Interviewer: The target is a DUF3617 domain-containing protein from Sphingomonas, possibly just one domain of it.

Target sequence: MKRLVLIALALSGCGGQSTNESAGKTGEIDVTNASVAEVQAQTKAAGAAMRFDPGQWRTTIEVLEADIPGLPPQMAGEMKRRMLQKSTVSSCMTPEQAANPNEDLFAGKSGNCRFDRFTMKDGKVDAAMTCAGDGSGAGAAKIAMTGTFDKRRFELENRIEAAGPGAAQAMKMRSRVTGERTGDCA

Starting minibinder: MNSQLLSLIPDIIKPQYRFVRRMLEVMEREDKDPEELLDAFDDVVEEFFEAVRDIIKSIFKRR

In silico complex, binder last:
């Protein structure tokens, strides 16, 4: 009759993966071995619980590191300089523009890729993706993303390592995308 | 009430994968002189920046 408390505590640790429903309620995602479509659906659902503020936004895209094996040393330095670039876009976001995602962004198949893990919680994102190459193994890649965000800013850093020609060394690239709300729309 | 910007996060990985495939295509070219090879790499880098910009702009295009 007085066995009230002790049992319930031991079982709460058997958490499953997040779902569209749980993401919509909490804004949090935690999945492993997930398809791209599954992660896309959960991030769309999470938008019900976590929203960026509307307004004028400035987004910066940077290539921070690039390594292309197999180039002559003289060419490799020039190539790195050409790849280490920065681009900035400024745009207005209104509340009504948070409508349906553009399906064309994932046009074509992403069946060669799966997320090994994707977590989005406490204003942090951490993801890893593996893509199988073609039948010869060319283009096999691992991608890692880390980042932070809140209602007025985000910062995402992406790393990719991929099998290059001859498979002796990996091509590597590291990039960063940063966004921030700068004010009201003009 | 949805925010497309949050759904952007997984989408922004796609330009990275396409970048890899395009780089492999350039690196597998034969019989190219160094200037043509550098120009081809420049094209791939610009494609990467364009793809990321397009994803970002798609969020704001509803006007």
């Amino acid at each position: 009759m007085k066995r009230l408390v002790l049992i319930a505590l031991a079982l709460s640790g058997c958490g499953g993966q997040s779902t569209n429903e749980s993401a919509g309620k909490t804004g949090e995602i935690d999945v492993t071995n997930a398809s791209v479509a599954e992660v896309q659906a959960q991030t769309k659902a999470a938008g019900a619980a976590m929203r960026f503020d509307p307004g004028q936004w400035r987004t910066t895209i940077e290539v921070l590191e690039a390594d292309i094996p197999g180039l002559p040393p003289q060419m490799a330095g020039e190539m790195k300089r050409r790849m280490l670039q920065k681009s900035t876009v400024s745009s207005c976001m209104t509340p009504e523009q948070a409508a349906n995602p553009n399906e064309d962004l994932f046009a074509g198949k992403s069946g060669n890729c799966r997320f090994d893990r994707f977590t989005m919680k406490d204003g942090k994102v951490d993801a890893a993706m593996t893509c199988a190459g073609d039948g010869s193994g060319a283009g096999a890649a691992k991608i890692a993303m880390t980042g932070t965000f809140d209602k007025r800013r985000f910062e995402l850093e992406n790393r990719i390592e991929a099998a290059g020609p001859g498979a002796a060394q990996a091509m590597k690239m590291r990039s960063r995308v940063t966004g921030e709300r700068t004010g009201d729309c003009a | 009430m949805n925010s497309q910007l949050l759904s952007l996060i997984p989408d922004i990985i796609k330009p990275q994968y396409r970048f890899v495939r395009r780089m492999l295509e350039v690196m597998e070219r034969e019989d190219k002189d160094p200037e043509e090879l550098l120009d081809a790499f420049d094209d791939v880098v610009e494609e990467f920046f364009e793809a990321v910009r397009d994803i970002i702009k798609s969020i704001f295009k509803r006007r």

How does this design sit?

Designer: It lays two helices against a largely hydrophobic surface. In the first, binder L5, L6, I9 and I13 meet target side chains such as F154, F149, M145 and I143. The second runs from target M75 along the strand bearing I61 to W57, and binder D42 forms a salt bridge with target R82. All structures and outcomes here are computed, not measured.

Interviewer: The first trial combines N2M, I12F, F19V and R62T. What happens?

Designer: Binder I12 rests on target V177, and F19 on target M83 and M173, while N2 and R62 only graze the surface. Predicted binding is about the same, so the start remains the incumbent, the best design so far. The pose shifts, with F12 adding target F154 and L156 and V19 trading target M83 for I160. Gains and losses may cancel.

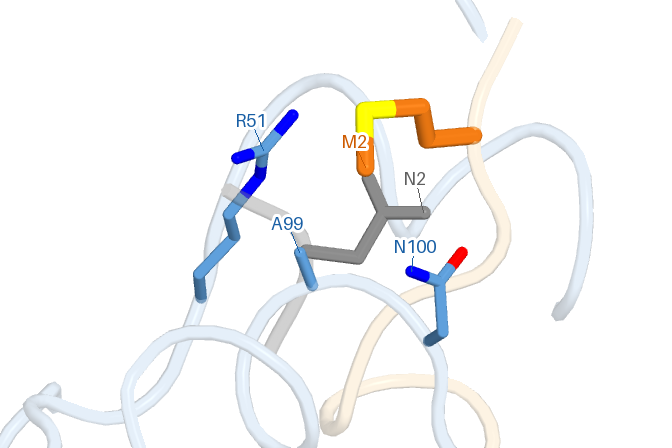
N2M with target R51, A99 and N100, the old binder overlaid on the new pose; close-ups show old side chains gray, new ones orange and target residues blue. Throughout, dashed lines are the polar contacts of just the one model drawn; the description keeps to bonds found in a majority of the models.

Interviewer: What about I55T?

Designer: Binder I55, in the second helix, has no lasting contact with the target. There is no clear predicted change. Threonine makes no steady contact either, which probably explains the tolerance.

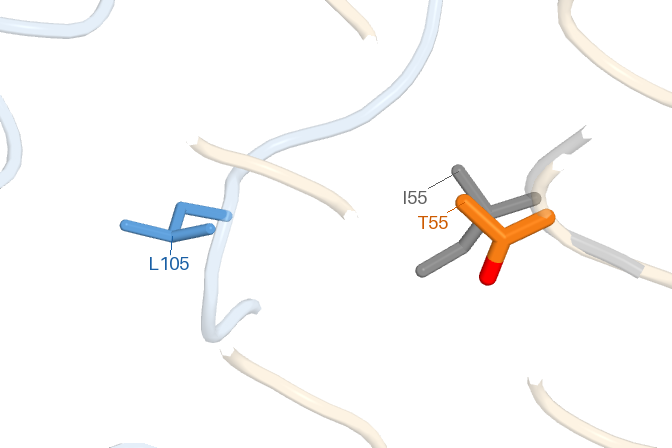
I55T with target L105.

Interviewer: And S3D?

Designer: Binder S3, early in the first helix, lies against target R51. Predicted binding holds level. The aspartate touches target G47 instead, forming no salt bridge with the arginine.

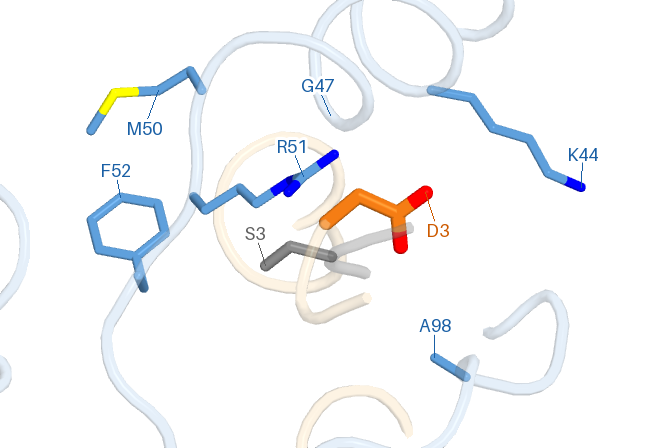
S3D with target G47, R51 and neighbors.

Interviewer: What does R63N do?

Designer: R63 ends the binder and has no regular partner on the target. The prediction hardly moves. Asparagine finds no partner either, so this charge appears dispensable.

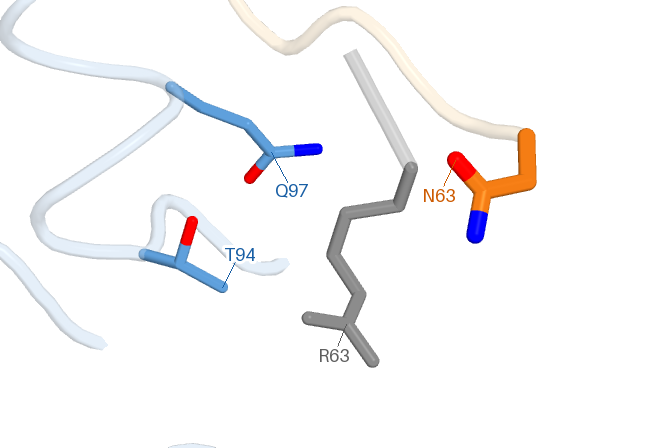
R63N with target T94 and Q97.

Interviewer: How does Q4H fare?

Designer: Binder Q4 touches target A98 and N100 and hydrogen-bonds to the backbone of A99. The result is neither a predicted gain nor a loss. Histidine bonds to the backbone of target A98 and reaches K44 and P101, perhaps an even exchange.

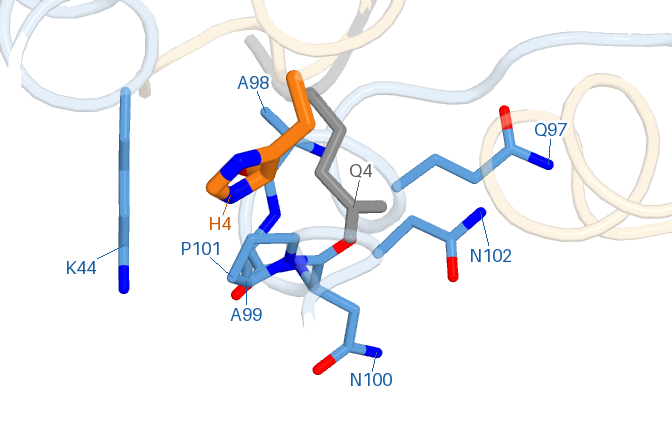
Q4H with target K44 and the stretch from Q97 to N102.

Interviewer: And Q4V, at the same position?

Designer: This replaces the same hydrogen-bonding glutamine, and predicted binding again stays put. Valine simply leans on target P101. Its side chain cannot hydrogen-bond, suggesting that the original bond is worth little.

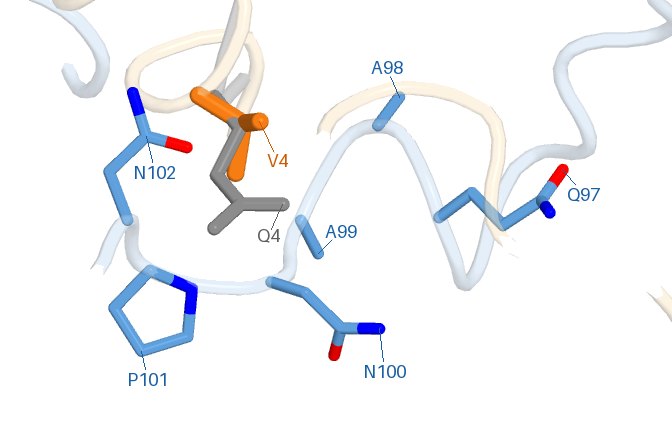
Q4V with target Q97 through N102.

Interviewer: What comes of D11L?

Designer: Binder D11 hydrogen-bonds to target Q40 and lies against F106. The design is predicted to bind about as well as before. Leucine keeps neither contact, so they seem inessential in this pose.

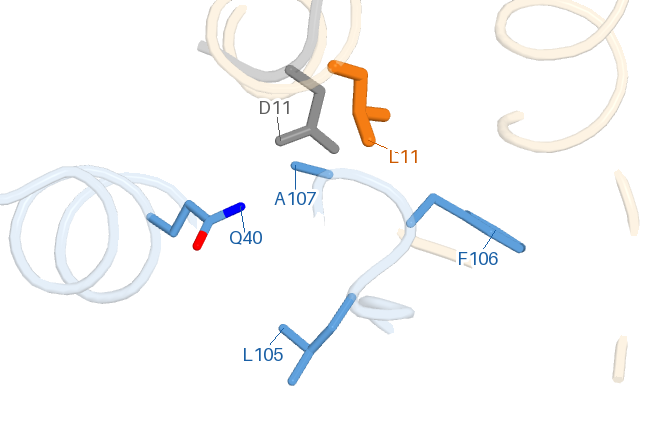
D11L with target Q40, L105, F106 and A107.

Interviewer: What about M1V?

Designer: Binder M1 has no settled contact. Predicted binding is essentially unchanged, and valine merely brushes target R51, P95 and Q97. None of the substitutions so far is kept.

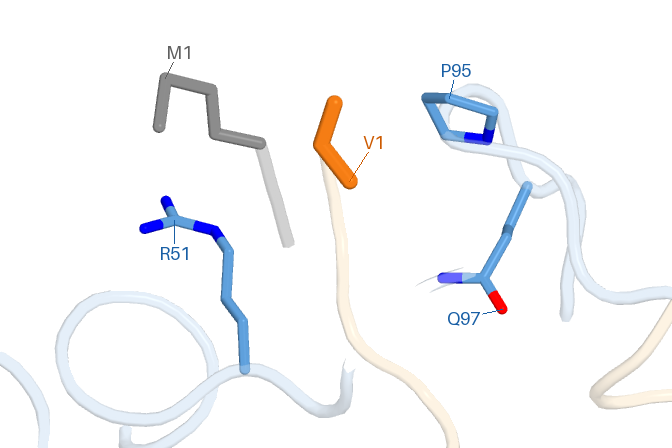
M1V with target R51, P95 and Q97.

Interviewer: How does R21S turn out?

Designer: Binder R21, in the first helix, makes no steady contact in the incumbent. This is a predicted gain, and S21 is carried forward. Serine sits against target A138 and hydrogen-bonds to its backbone, while binder Y17 and L24 also reach that alanine. Arginine makes such a bond in the Q4H and D11L designs without a gain, so serine's small size may be what helps, letting the target loop settle closer.

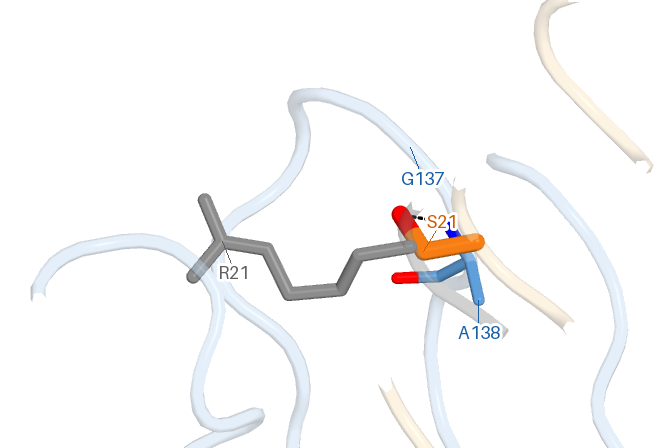
R21S with target G137 and A138.

Interviewer: What happens with L6F, K14N, R18K and F49Y together?

Designer: Binder L6 nestles among target A46, M50, F52, M120 and F149. K14 touches target F106 and S110, R18 has no steady partner, and F49 lies across target I61, V63 and Q85 through S87. Predicted binding is weaker, so the set is dropped. N14 and Y49 add hydrogen bonds, but F6 loses target A46 and F52, and binder L5 loses target W57 and M93. Poorer hydrophobic packing may outweigh the new bonds, though no one substitution can be blamed.

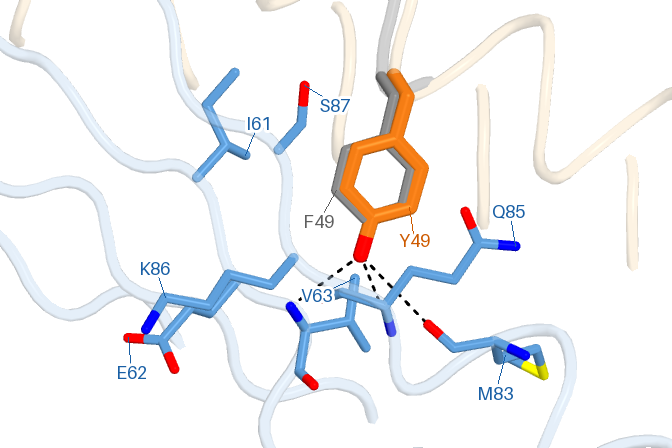
F49Y with target I61, V63, M83, Q85 and S87.

Interviewer: And L8I?

Designer: Binder L8, in the first helix, rests on target F154. Predicted binding is stronger, and I8 joins the incumbent. Isoleucine meets target F149 and V177 instead, and binder I56 picks up target V89. Both side chains are equally large and nonpolar, so branching nearer the backbone presumably fits this patch better.

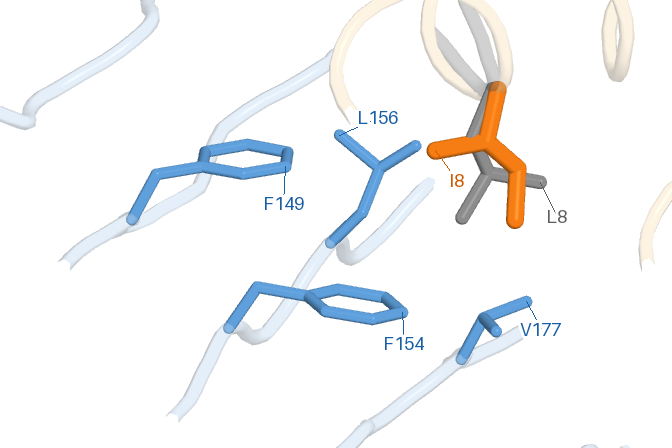
L8I with target F149, F154, L156 and V177.

Interviewer: What does S7Q bring?

Designer: Binder S7 only skims target T43. The trial is a predicted tie, and serine stays. Glutamine hydrogen-bonds to target T43 and the Q40 backbone and touches K44. The contacts don't explain why that brings no benefit.

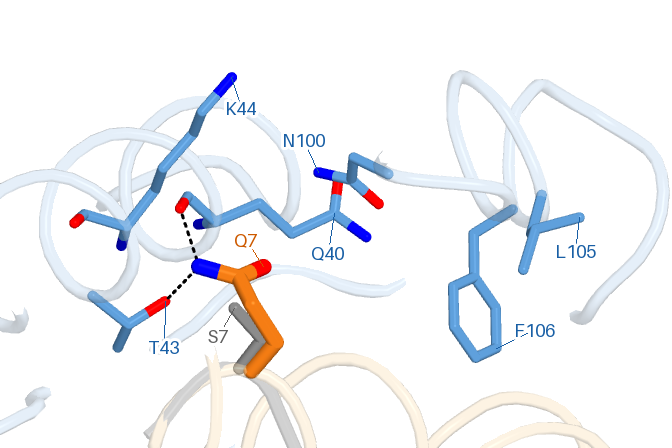
S7Q with target Q40, T43, K44 and neighbors.

Interviewer: How about F19L, E25D, M27L and R53P?

Designer: Binder F19 lies among target M83, M171 and M173, E25 touches target G137, and M27 meets target I68, G70 and L71. R53 hydrogen-bonds to target S87 and rests on V89. Together they give a predicted loss and are discarded. The pose shifts, L19 retains only target M173, and P53 loses the S87 bond, although D25 bonds to the backbone of target G137 and L27 reaches target M79. Proline tends to disrupt helices, making it a suspect, but its effect isn't isolated.

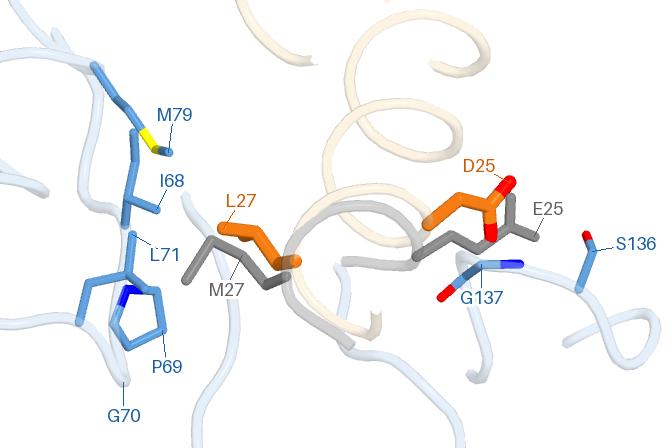
M27L and E25D with target I68, G70, L71, M79 and G137.

Interviewer: What follows from M1G, P10L, Y17Q and R62G?

Designer: Binder M1 and R62 make only glancing contacts. P10 sits on target Q40 and T43. Y17 lies against target C131, A138, A141 and I160 and hydrogen-bonds to the backbone at A138 and G139. The combination is predicted to bind more strongly, and all four are kept. In a shifted pose, L10 reaches target V36, F106 and F115, Q17 retains just the bond to target G139, and the glycines hardly engage. Leucine may supply better packing and a more regular helix, but the credit belongs to the group.

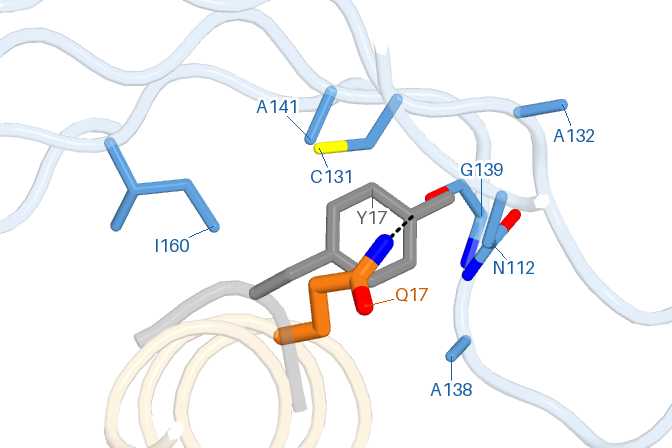
Y17Q with target C131, A138, G139, A141 and I160.

Interviewer: And L24Y, F48S, S58W and F60N?

Designer: Binder L24 touches target A163 and M171, and S58 grazes target L105. F48 covers target V63, M173 and S175, while F60 sits among target F52, W57, M93 and F154. The predicted loss is large, and the incumbent stands. S48 has no steady contact, and N60 gives up its hydrophobic cluster, bonding to target S91 and Q97. Y24 bonds to the target backbone from A162 to G164, and W58 rests on target L105. These additions probably cannot make up for two missing aromatic rings, though the effects can't be separated.

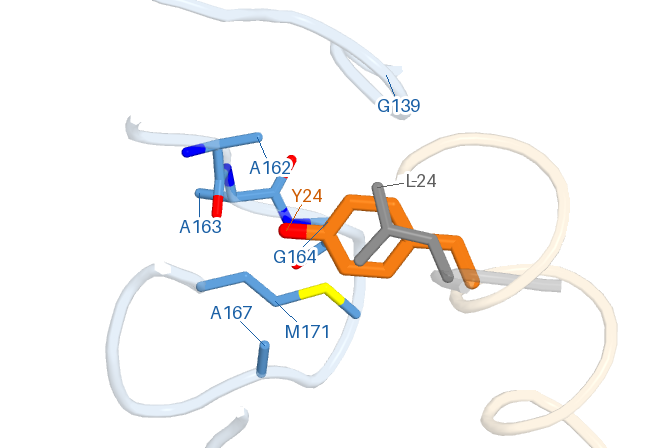
L24Y with target A162, A163, G164 and M171, the old binder overlaid on the new pose.

Interviewer: What about I12S, Q16M, F19Y and F48Y?

Designer: Binder I12 touches target M145 and N158, Q16 touches target I160, F19 lies among target V63, M83, M171 and M173, and F48 sits as just described. Predicted binding is comparable, so nothing is adopted. S12 nearly loses contact and Y19 keeps only target M83 and M173, but M16 spreads to target I143, N158, R159 and M173. Y48 preserves the ring's packing and hydrogen-bonds to target S175. These effects may offset one another.

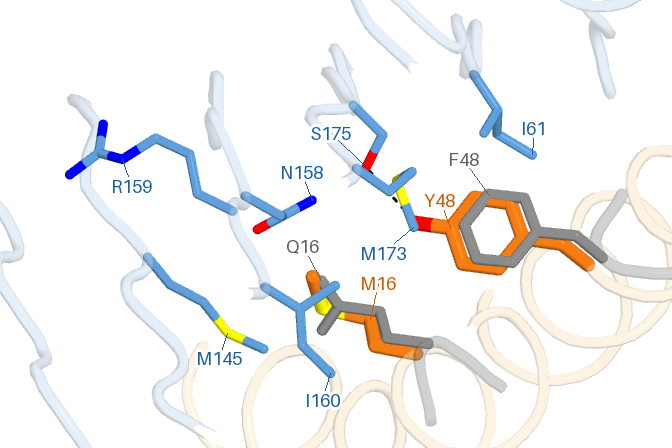
Q16M and F48Y with target N158, R159, I160, M173 and S175.

Interviewer: Which design comes out best overall?

Designer: The one carrying M1G, L8I, P10L, Y17Q, R21S and R62G. Its predicted binding is far stronger than the start's, and its interface is modelled with confidence.

Final sequence: GNSQLLSIILDIIKPQQRFVSRMLEVMEREDKDPEELLDAFDDVVEEFFEAVRDIIKSIFKGR

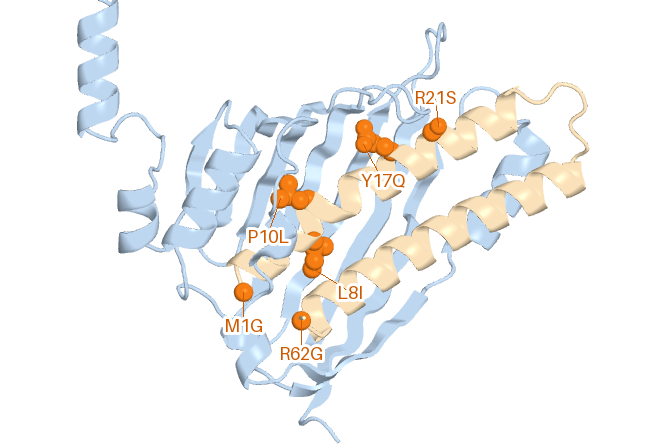
The final complex, with the target pale blue, the binder pale orange and side chains that differ from the start as orange spheres.

Interviewer: So what does this target want from a binder?

Designer: The predictions favor a continuous hydrophobic face on both helices. In the first, binder L5, L6, I8, I9, L10 and I13 cover target residues including F118, F154, L156, M145, F106 and I143, while F19, V20, M23 and M27 extend toward target M171 and I68. The clearest individual preferences are isoleucine at binder position 8 and a small serine at 21, beside the target's A138 loop. Leucine at 10 is supported only as part of a group.

In the second helix, the predictions favor keeping aromatic rings at binder positions 48 and 60, with tyrosine apparently tolerated at 48. Binder F41 and F49 also pack against the target, D39 and D42 pair with target R82, and R53 bonds to target S87, though none is tested alone. Binder positions 1, 3, 4, 11, 55 and 63 accept the substitutions tried.

Going by the combined trials, the predictions argue against swapping those rings at 48 and 60 for small polar residues, putting proline within the second helix, or giving up hydrophobic packing in exchange for extra hydrogen bonds.